Client: The target is a DUF3846 domain-containing protein from unclassified Caudoviricetes. Its sequence is: MTNRLAVLLRTDGTLDQIDLGKTDRQALDALYSAIGCSAVDMIAIAPNLHLWVDDEALLDQDFTVDDEGRVTASAAVPNRYAGAIVTAVTQSILGQELYGNVVFTAGADEEGNTMGLRSDFVGTLEGWVAKIQPLLDDEEG

The starting nanobody is: QVQLVESGGGLVQPGRSLRLSCAASGYNIGLYKMAWYRQAPGKQRELVASIGYSGRAYYADSVKGRFTISRDNGKNTVYLQMNSLKPEDTAVYYCNVLGTDYWGQGTQVTVSS

This is the structural model for those sequences.
Amino acid sequence: MTNRLAVLLRTDGTLDQIDLGKTDRQALDALYSAIGCSAVDMIAIAPNLHLWVDDEALLDQDFTVDDEGRVTASAAVPNRYAGAIVTAVTQSILGQELYGNVVFTAGADEEGNTMGLRSDFVGTLEGWVAKIQPLLDDEEG
Amino acid sequence: QVQLVESGGGLVQPGRSLRLSCAASGYNIGLYKMAWYRQAPGKQRELVASIGYSGRAYYADSVKGRFTISRDNGKNTVYLQMNSLKPEDTAVYYCNVLGTDYWGQGTQVTVSS
Repeated sequence: MTNRLAVLLRTDGTLDQIDLGKTDRQALDALYSAIGCSAVDMIAIAPNLHLWVDDEALLDQDFTVDDEGRVTASAAVPNRYAGAIVTAVTQSILGQELYGNVVFTAGADEEGNTMGLRSDFVGTLEGWVAKIQPLLDDEEG
Repeated sequence: QVQLVESGGGLVQPGRSLRLSCAASGYNIGLYKMAWYRQAPGKQRELVASIGYSGRAYYADSVKGRFTISRDNGKNTVYLQMNSLKPEDTAVYYCNVLGTDYWGQGTQVTVSS
């Protein structure tokens, strides 16, 4: 039985279902374990879709800024699948990379508690990743 | 059109304070990590502070305890409160969408007796 469904999306595009449990502490521990971090941040990408990320994935020393102000990330692993999904959902155009493994949850209830995803949304995520994968393969090929 | 417009710079005496603002337009800052950088004459541009989606902040060691970055997503604005200013803080300060090539034009801060 899943108390609150979430979905982990790794940098290589693999998906896993995770259970956030019933309490805030259980949810936080599940997020830390799934993402592999000690601090998380949350982006509300739609009213009923939240994305949780490693808050420390991009420390200041992971960026190089050249004389023309161009920025290159040097150490962090971008999550291009998550980036494409966020871009499509939010119609964001600025190209800020997301880094590391990420977790999708639903939005918050009236009391501010993180909600679990509907089970049919897993198939939606799988479908989005399947559409994105050949686009990323083409960019690298 | 995406724009970042810094304001609040000026000439101040050592020990005084300034508050910089970065007004963003053309996008929702709530979807992005934001940063302040600075560049003194003849030096590389350096990160001063960054702020995450929910407000967690990171600071360069040289400003920790003196500067505070904040965001007001409702006003689409990022702030840098600069207290206990030193001559070494003299620089052009830039607002940036962290990890990207989107920059403001900069605002000059000069700390001099």

What is the site like?

Consultant: With each chain numbered sequentially, not by an antibody scheme, the target offers acidic D41, D55 and E56, nonpolar residues such as I43, F63 and V65, and a loop spanning S92 to Q96. All structures and outcomes here are computed predictions, untested by experiment.

Client: Each trial edits the best design so far, the template. Trial 1 combines Y32->R in CDR1 with D101->Y in CDR3. Y32 hydrogen-bonds to target S92 and lies against L94 and Q96; D101 touches target R70 and hydrogen-bonds to the V71 backbone. What happens?

Consultant: The pair is strongly disfavored by the calculation, and no reliable pose emerges. Putting a charge beside target L94 may hurt, but the two edits cannot be judged separately.

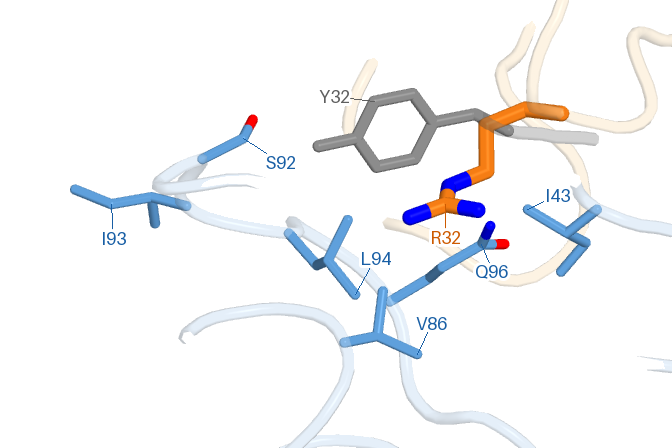
Y32->R near target S92, L94 and Q96, with the old side chain gray, the new one orange and target residues blue. Each close-up shows one of several predicted models, with close polar atoms joined by dashes; the text follows the consensus of the predictions, so the two can differ.

Client: Trial 2 is Y32->S alone, replacing that same partner of target S92, L94 and Q96. How does it fare?

Consultant: It is a predicted loss, with the binder's placement uncertain. In this template, serine probably cannot make up for the ring's packing against the loop.

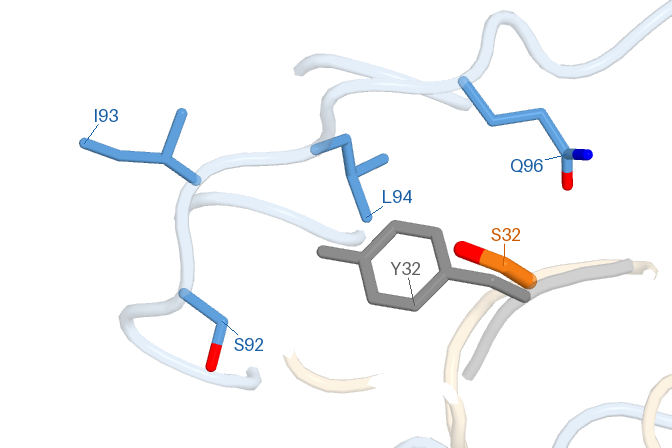
Y32->S beside target S92, L94 and Q96.

Client: Trial 3 is Y53->R in CDR2. The tyrosine rests against target D41, I43 and V53, and its backbone hydrogen-bonds to D41. And the result?

Consultant: The calculation disfavors it and gives no dependable pose. Despite the nearby acid, this partly nonpolar patch seems to suit a flat ring better than a flexible, charged chain.

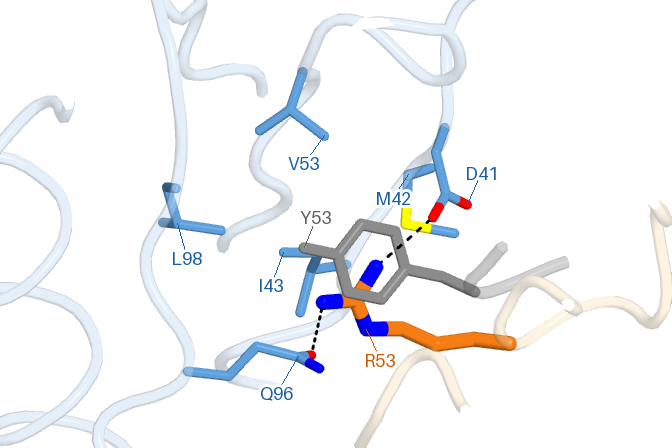
Y53->R with target D41, I43 and V53.

Client: What about trial 4, V97->G, where the CDR3 valine contacts target L94 and Q96?

Consultant: A loss is predicted, and the complex is too uncertain to interpret. Glycine removes the side chain and frees the backbone, which could cost both packing and CDR3 shape.

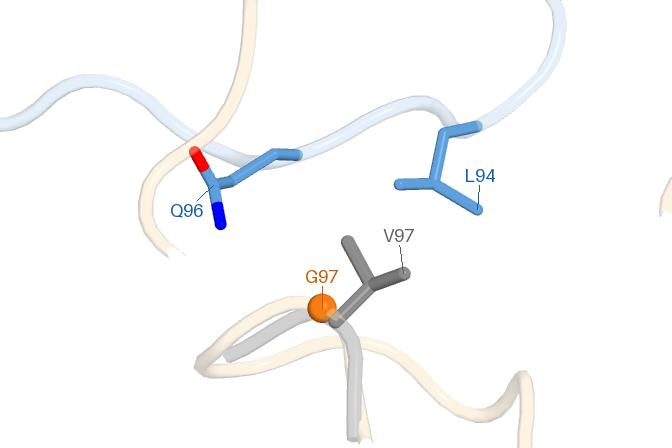
V97->G next to target L94 and Q96.

Client: Trial 5 is G99->N. This CDR3 glycine only grazes target F63 and V71. Does a side chain matter?

Consultant: The prediction is essentially unchanged, so the starting design remains the template. Asparagine reaches target L58 and V71, but the cost of placing a polar amide against nonpolar residues may cancel that benefit.

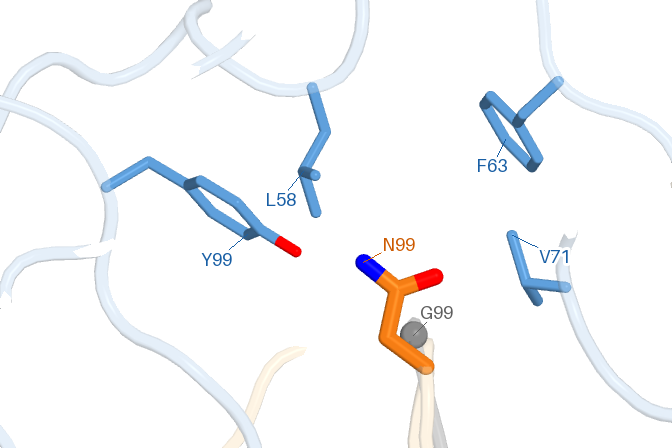
G99->N among target L58, F63 and V71.

Client: Trial 6 is N28->P, at a CDR1 position with no lasting target contact. What comes of it?

Consultant: A predicted gain, and P28 enters the template. Proline makes no lasting contact either, so contacts do not explain the result. Its ring restricts the backbone and might hold CDR1 in a useful shape.

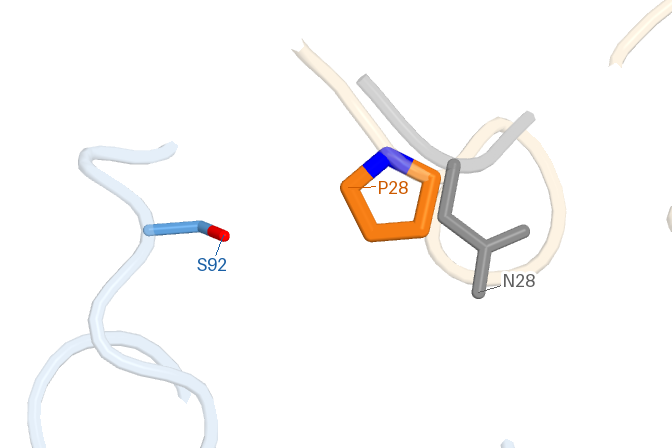
N28->P shown with target S92.

Client: Trial 7 is G99->Y, back at the glycine that skims target F63 and V71. How does it compare?

Consultant: It brings a large predicted loss and leaves no trustworthy pose. Since asparagine is tolerated here, the likely problem is that an aromatic ring needs more room than is available.

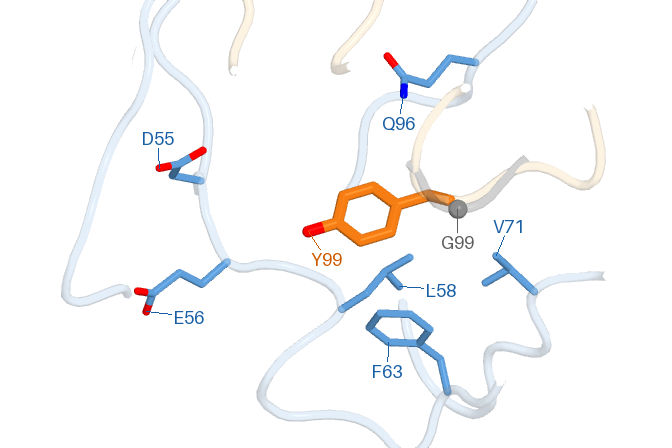
G99->Y near target L58, F63 and V71.

Client: Trial 8 pairs Y27->S with Y32->S in CDR1. In the template, Y27 brushes target I93 and L94, while Y32 lies against L94 and Q96. What is the verdict?

Consultant: The pair is favored by the calculation, and both serines are carried forward. S27 hydrogen-bonds to the backbone of target I93 and G95, and S32 still touches Q96. Binder P28 now meets target S92, and binder L31 meets L94, although binder K33 and Y58 lose their packing against target L58 and L59, respectively.

Smaller side chains may let CDR1 settle closer to the target loop. Y32->S alone is disfavored in the starting design, so its effect may depend on S27, P28 or both.

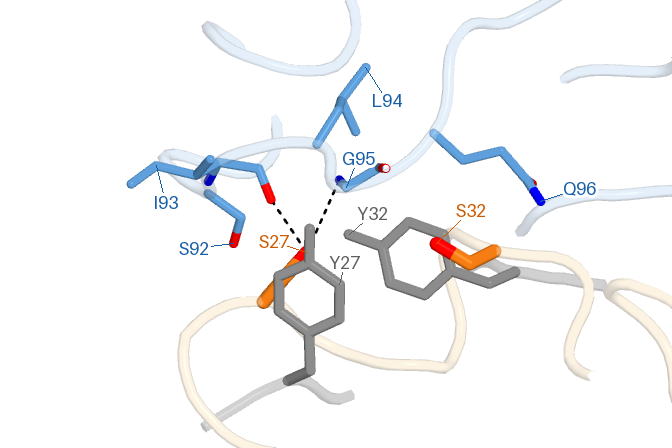
Y27->S and Y32->S along the target segment from S92 to Q96.

Client: Trial 9 combines Y53->M and S54->F in CDR2. Y53 contacts target D41, I43 and V53 and hydrogen-bonds to Q96. Both residues hydrogen-bond to D41 through their backbones, and S54 also uses its hydroxyl. How does this go?

Consultant: The calculation strongly disfavors it and cannot place the binder reliably. Losing the tyrosine ring, losing the serine hydroxyl or crowding the turn with phenylalanine could each contribute.

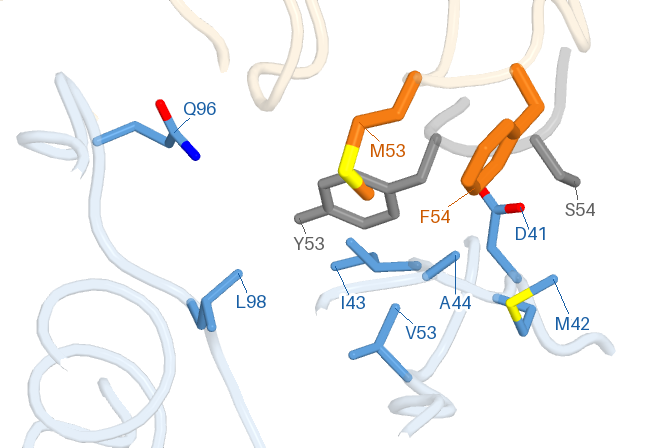
Y53->M and S54->F with target D41, I43, V53 and Q96.

Client: Trial 10 is L98->P in the binder's CDR3. The leucine sits against target L58 and F63, with a backbone hydrogen bond to Q96. What does proline do here?

Consultant: The predicted loss is large, with no credible pose. Proline lacks a backbone amide hydrogen and has less reach than leucine, so it could disrupt the hydrogen bond and the packing together.

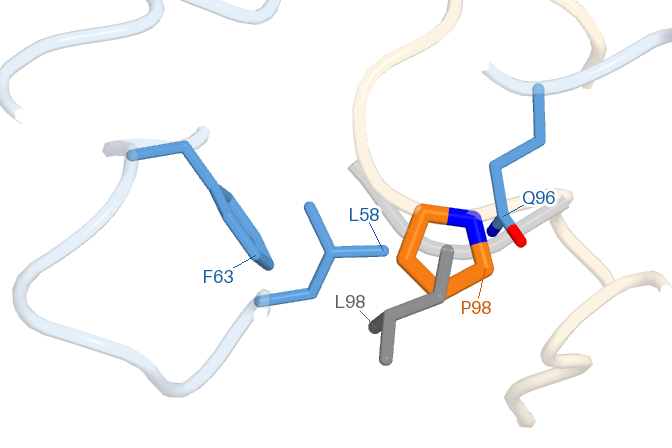
Binder L98->P, laid onto the earlier design's pose, with target L58, F63 and Q96.

Client: Trial 11 is Y58->R. This CDR2 tyrosine has no consistent target contact in the template. Is there any effect?

Consultant: The edit is favored by the calculation, and R58 joins the template. It forms a salt bridge with target D55 and leans against L59. Arginine's charged tip and long stem plausibly suit this mix of acidic and nonpolar surface.

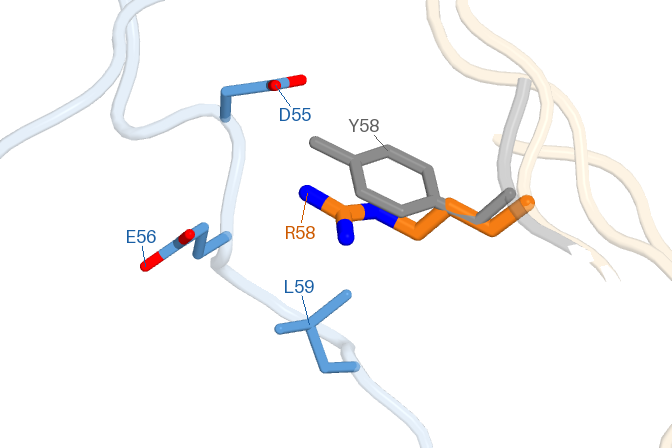
Y58->R beside target D55, E56 and L59.

Client: Trial 12, R58->N, replaces that partner of target D55 and L59. Where does it land?

Consultant: It comes out as a predicted loss, so arginine stays. N58 makes no persistent contact, and binder R45 loses a hydrogen bond to the target D67 backbone. With neither tyrosine nor asparagine engaging the target, reach and positive charge both seem useful.

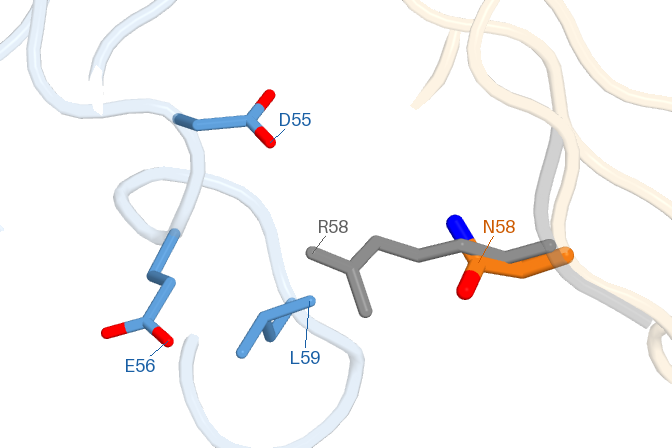
R58->N beside target D55, E56 and L59.

Client: Trial 13 is G30->R in CDR1, where glycine makes only glancing contact with target I43. What is predicted?

Consultant: A gain is predicted, making this the new template. R30 hydrogen-bonds to the backbone of target A44, probably adding an anchor on a strand that glycine can hardly reach.

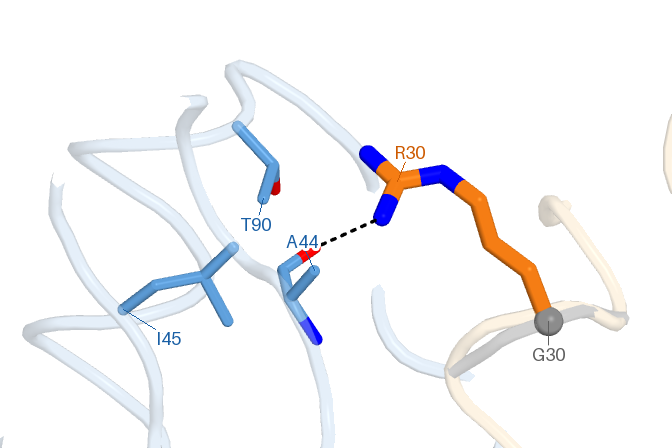
G30->R near target A44, I45 and T90.

Client: Trial 14 is L31->R. This CDR1 leucine nestles against target V86, T90 and L94. How does it turn out?

Consultant: It is heavily disfavored by the calculation. R31 contacts target I43, T90 and L94 and hydrogen-bonds to S92, while binder K33 and R58 gain salt bridges to target D55 and E56, respectively. However, binder S27, P28 and R30 lose their respective contacts with target G95, S92 and A44. A charge in this largely nonpolar spot may displace CDR1, outweighing the new interactions.

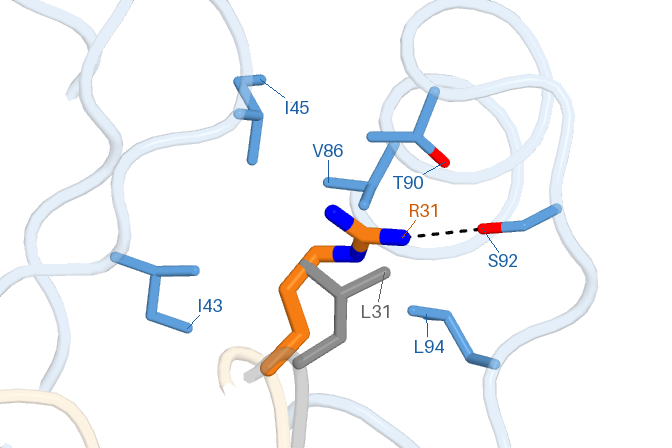
L31->R among target I43, V86, T90, S92 and L94.

Client: Trial 15 is D101->E, lengthening the CDR3 acid that hydrogen-bonds to the target V71 backbone. What follows?

Consultant: The calculation has no real preference, so the template keeps D101. Glutamate preserves the hydrogen bond and adds packing against target R70 and V71, perhaps offset by its greater flexibility.

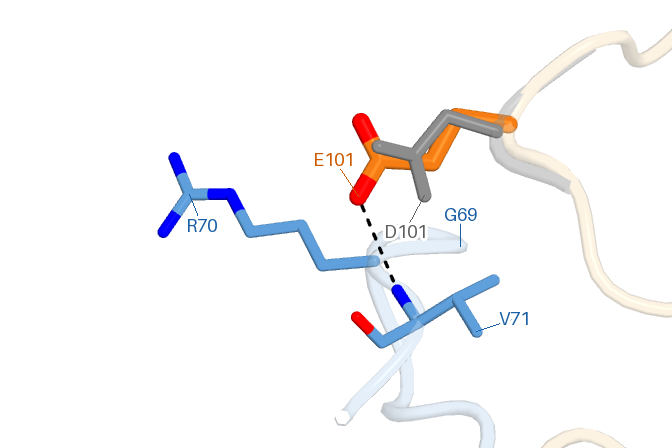
D101->E with target G69, R70 and V71.

Client: Trial 16 is L31->S, at the leucine touching target V86, T90 and L94. What does the calculation say?

Consultant: This is a large predicted loss, and L31 stays. Serine makes only faint contacts. Binder V2 and S27 pick up packing on the target loop, but binder S27, S32 and K33 lose their respective contacts with target G95, Q96 and A57. As arginine also fares badly, the position appears to need nonpolar bulk.

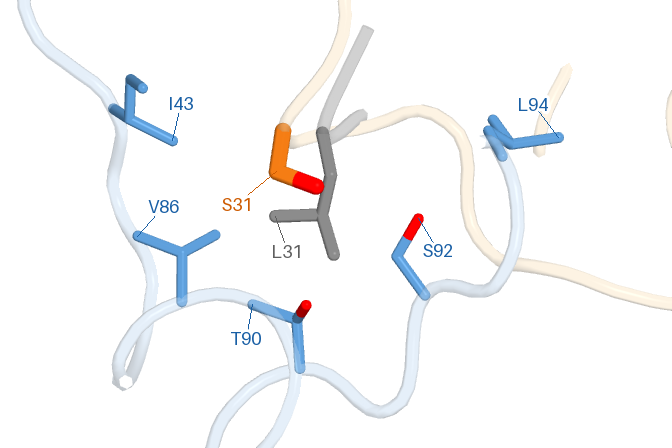
L31->S among target V86, T90, S92 and L94.

Client: Which design is best overall?

Consultant: The template from trial 13, carrying Y27->S, N28->P, G30->R, Y32->S and Y58->R. It shows a large predicted gain over the start, and its interface is modelled with confidence. Its sequence is: QVQLVESGGGLVQPGRSLRLSCAASGSPIRLSKMAWYRQAPGKQRELVASIGYSGRARYADSVKGRFTISRDNGKNTVYLQMNSLKPEDTAVYYCNVLGTDYWGQGTQVTVSS

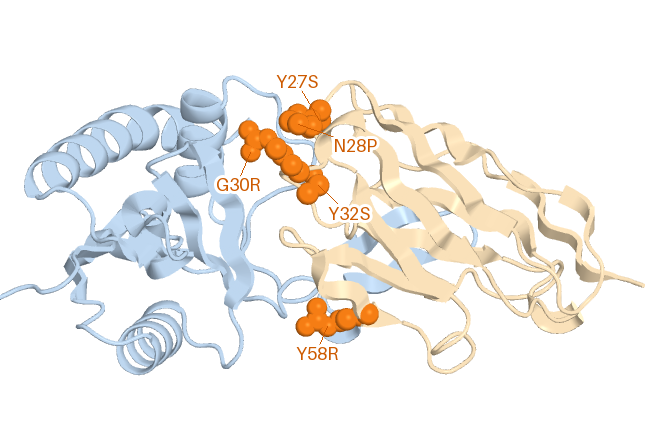
The final complex, with the target pale blue, the binder pale orange and side chains that differ from the start as orange spheres.

Client: So what does this target want from a binder?

Consultant: In CDR1, the predictions favor nonpolar L31 against target V86, T90 and L94, proline at 28, and a long hydrogen-bond donor at 30 reaching target A44. With P28 present, they also favor serines together at 27 and 32, beside the target loop.

In CDR2, they favor aromatic Y53 against target I43 and V53, and positive R58 at target D55, which binder R56 also engages. Small, polar S54 fits target D41, though it is never edited alone.

In CDR3, they favor nonpolar V97 and L98, with the latter's backbone bonded to target Q96, and accept either acid at 101. Binder K33 also bonds to target Q96, and framework Y37 and W103 cover target V65, but no trial tests their importance.

The predictions argue against arginine or serine at binder position 31, arginine at 53, asparagine at 58, glycine at 97, proline at 98 and a bulky ring at 99. They also suggest judging each edit in its current template, since added contacts alone do not ensure a predicted gain.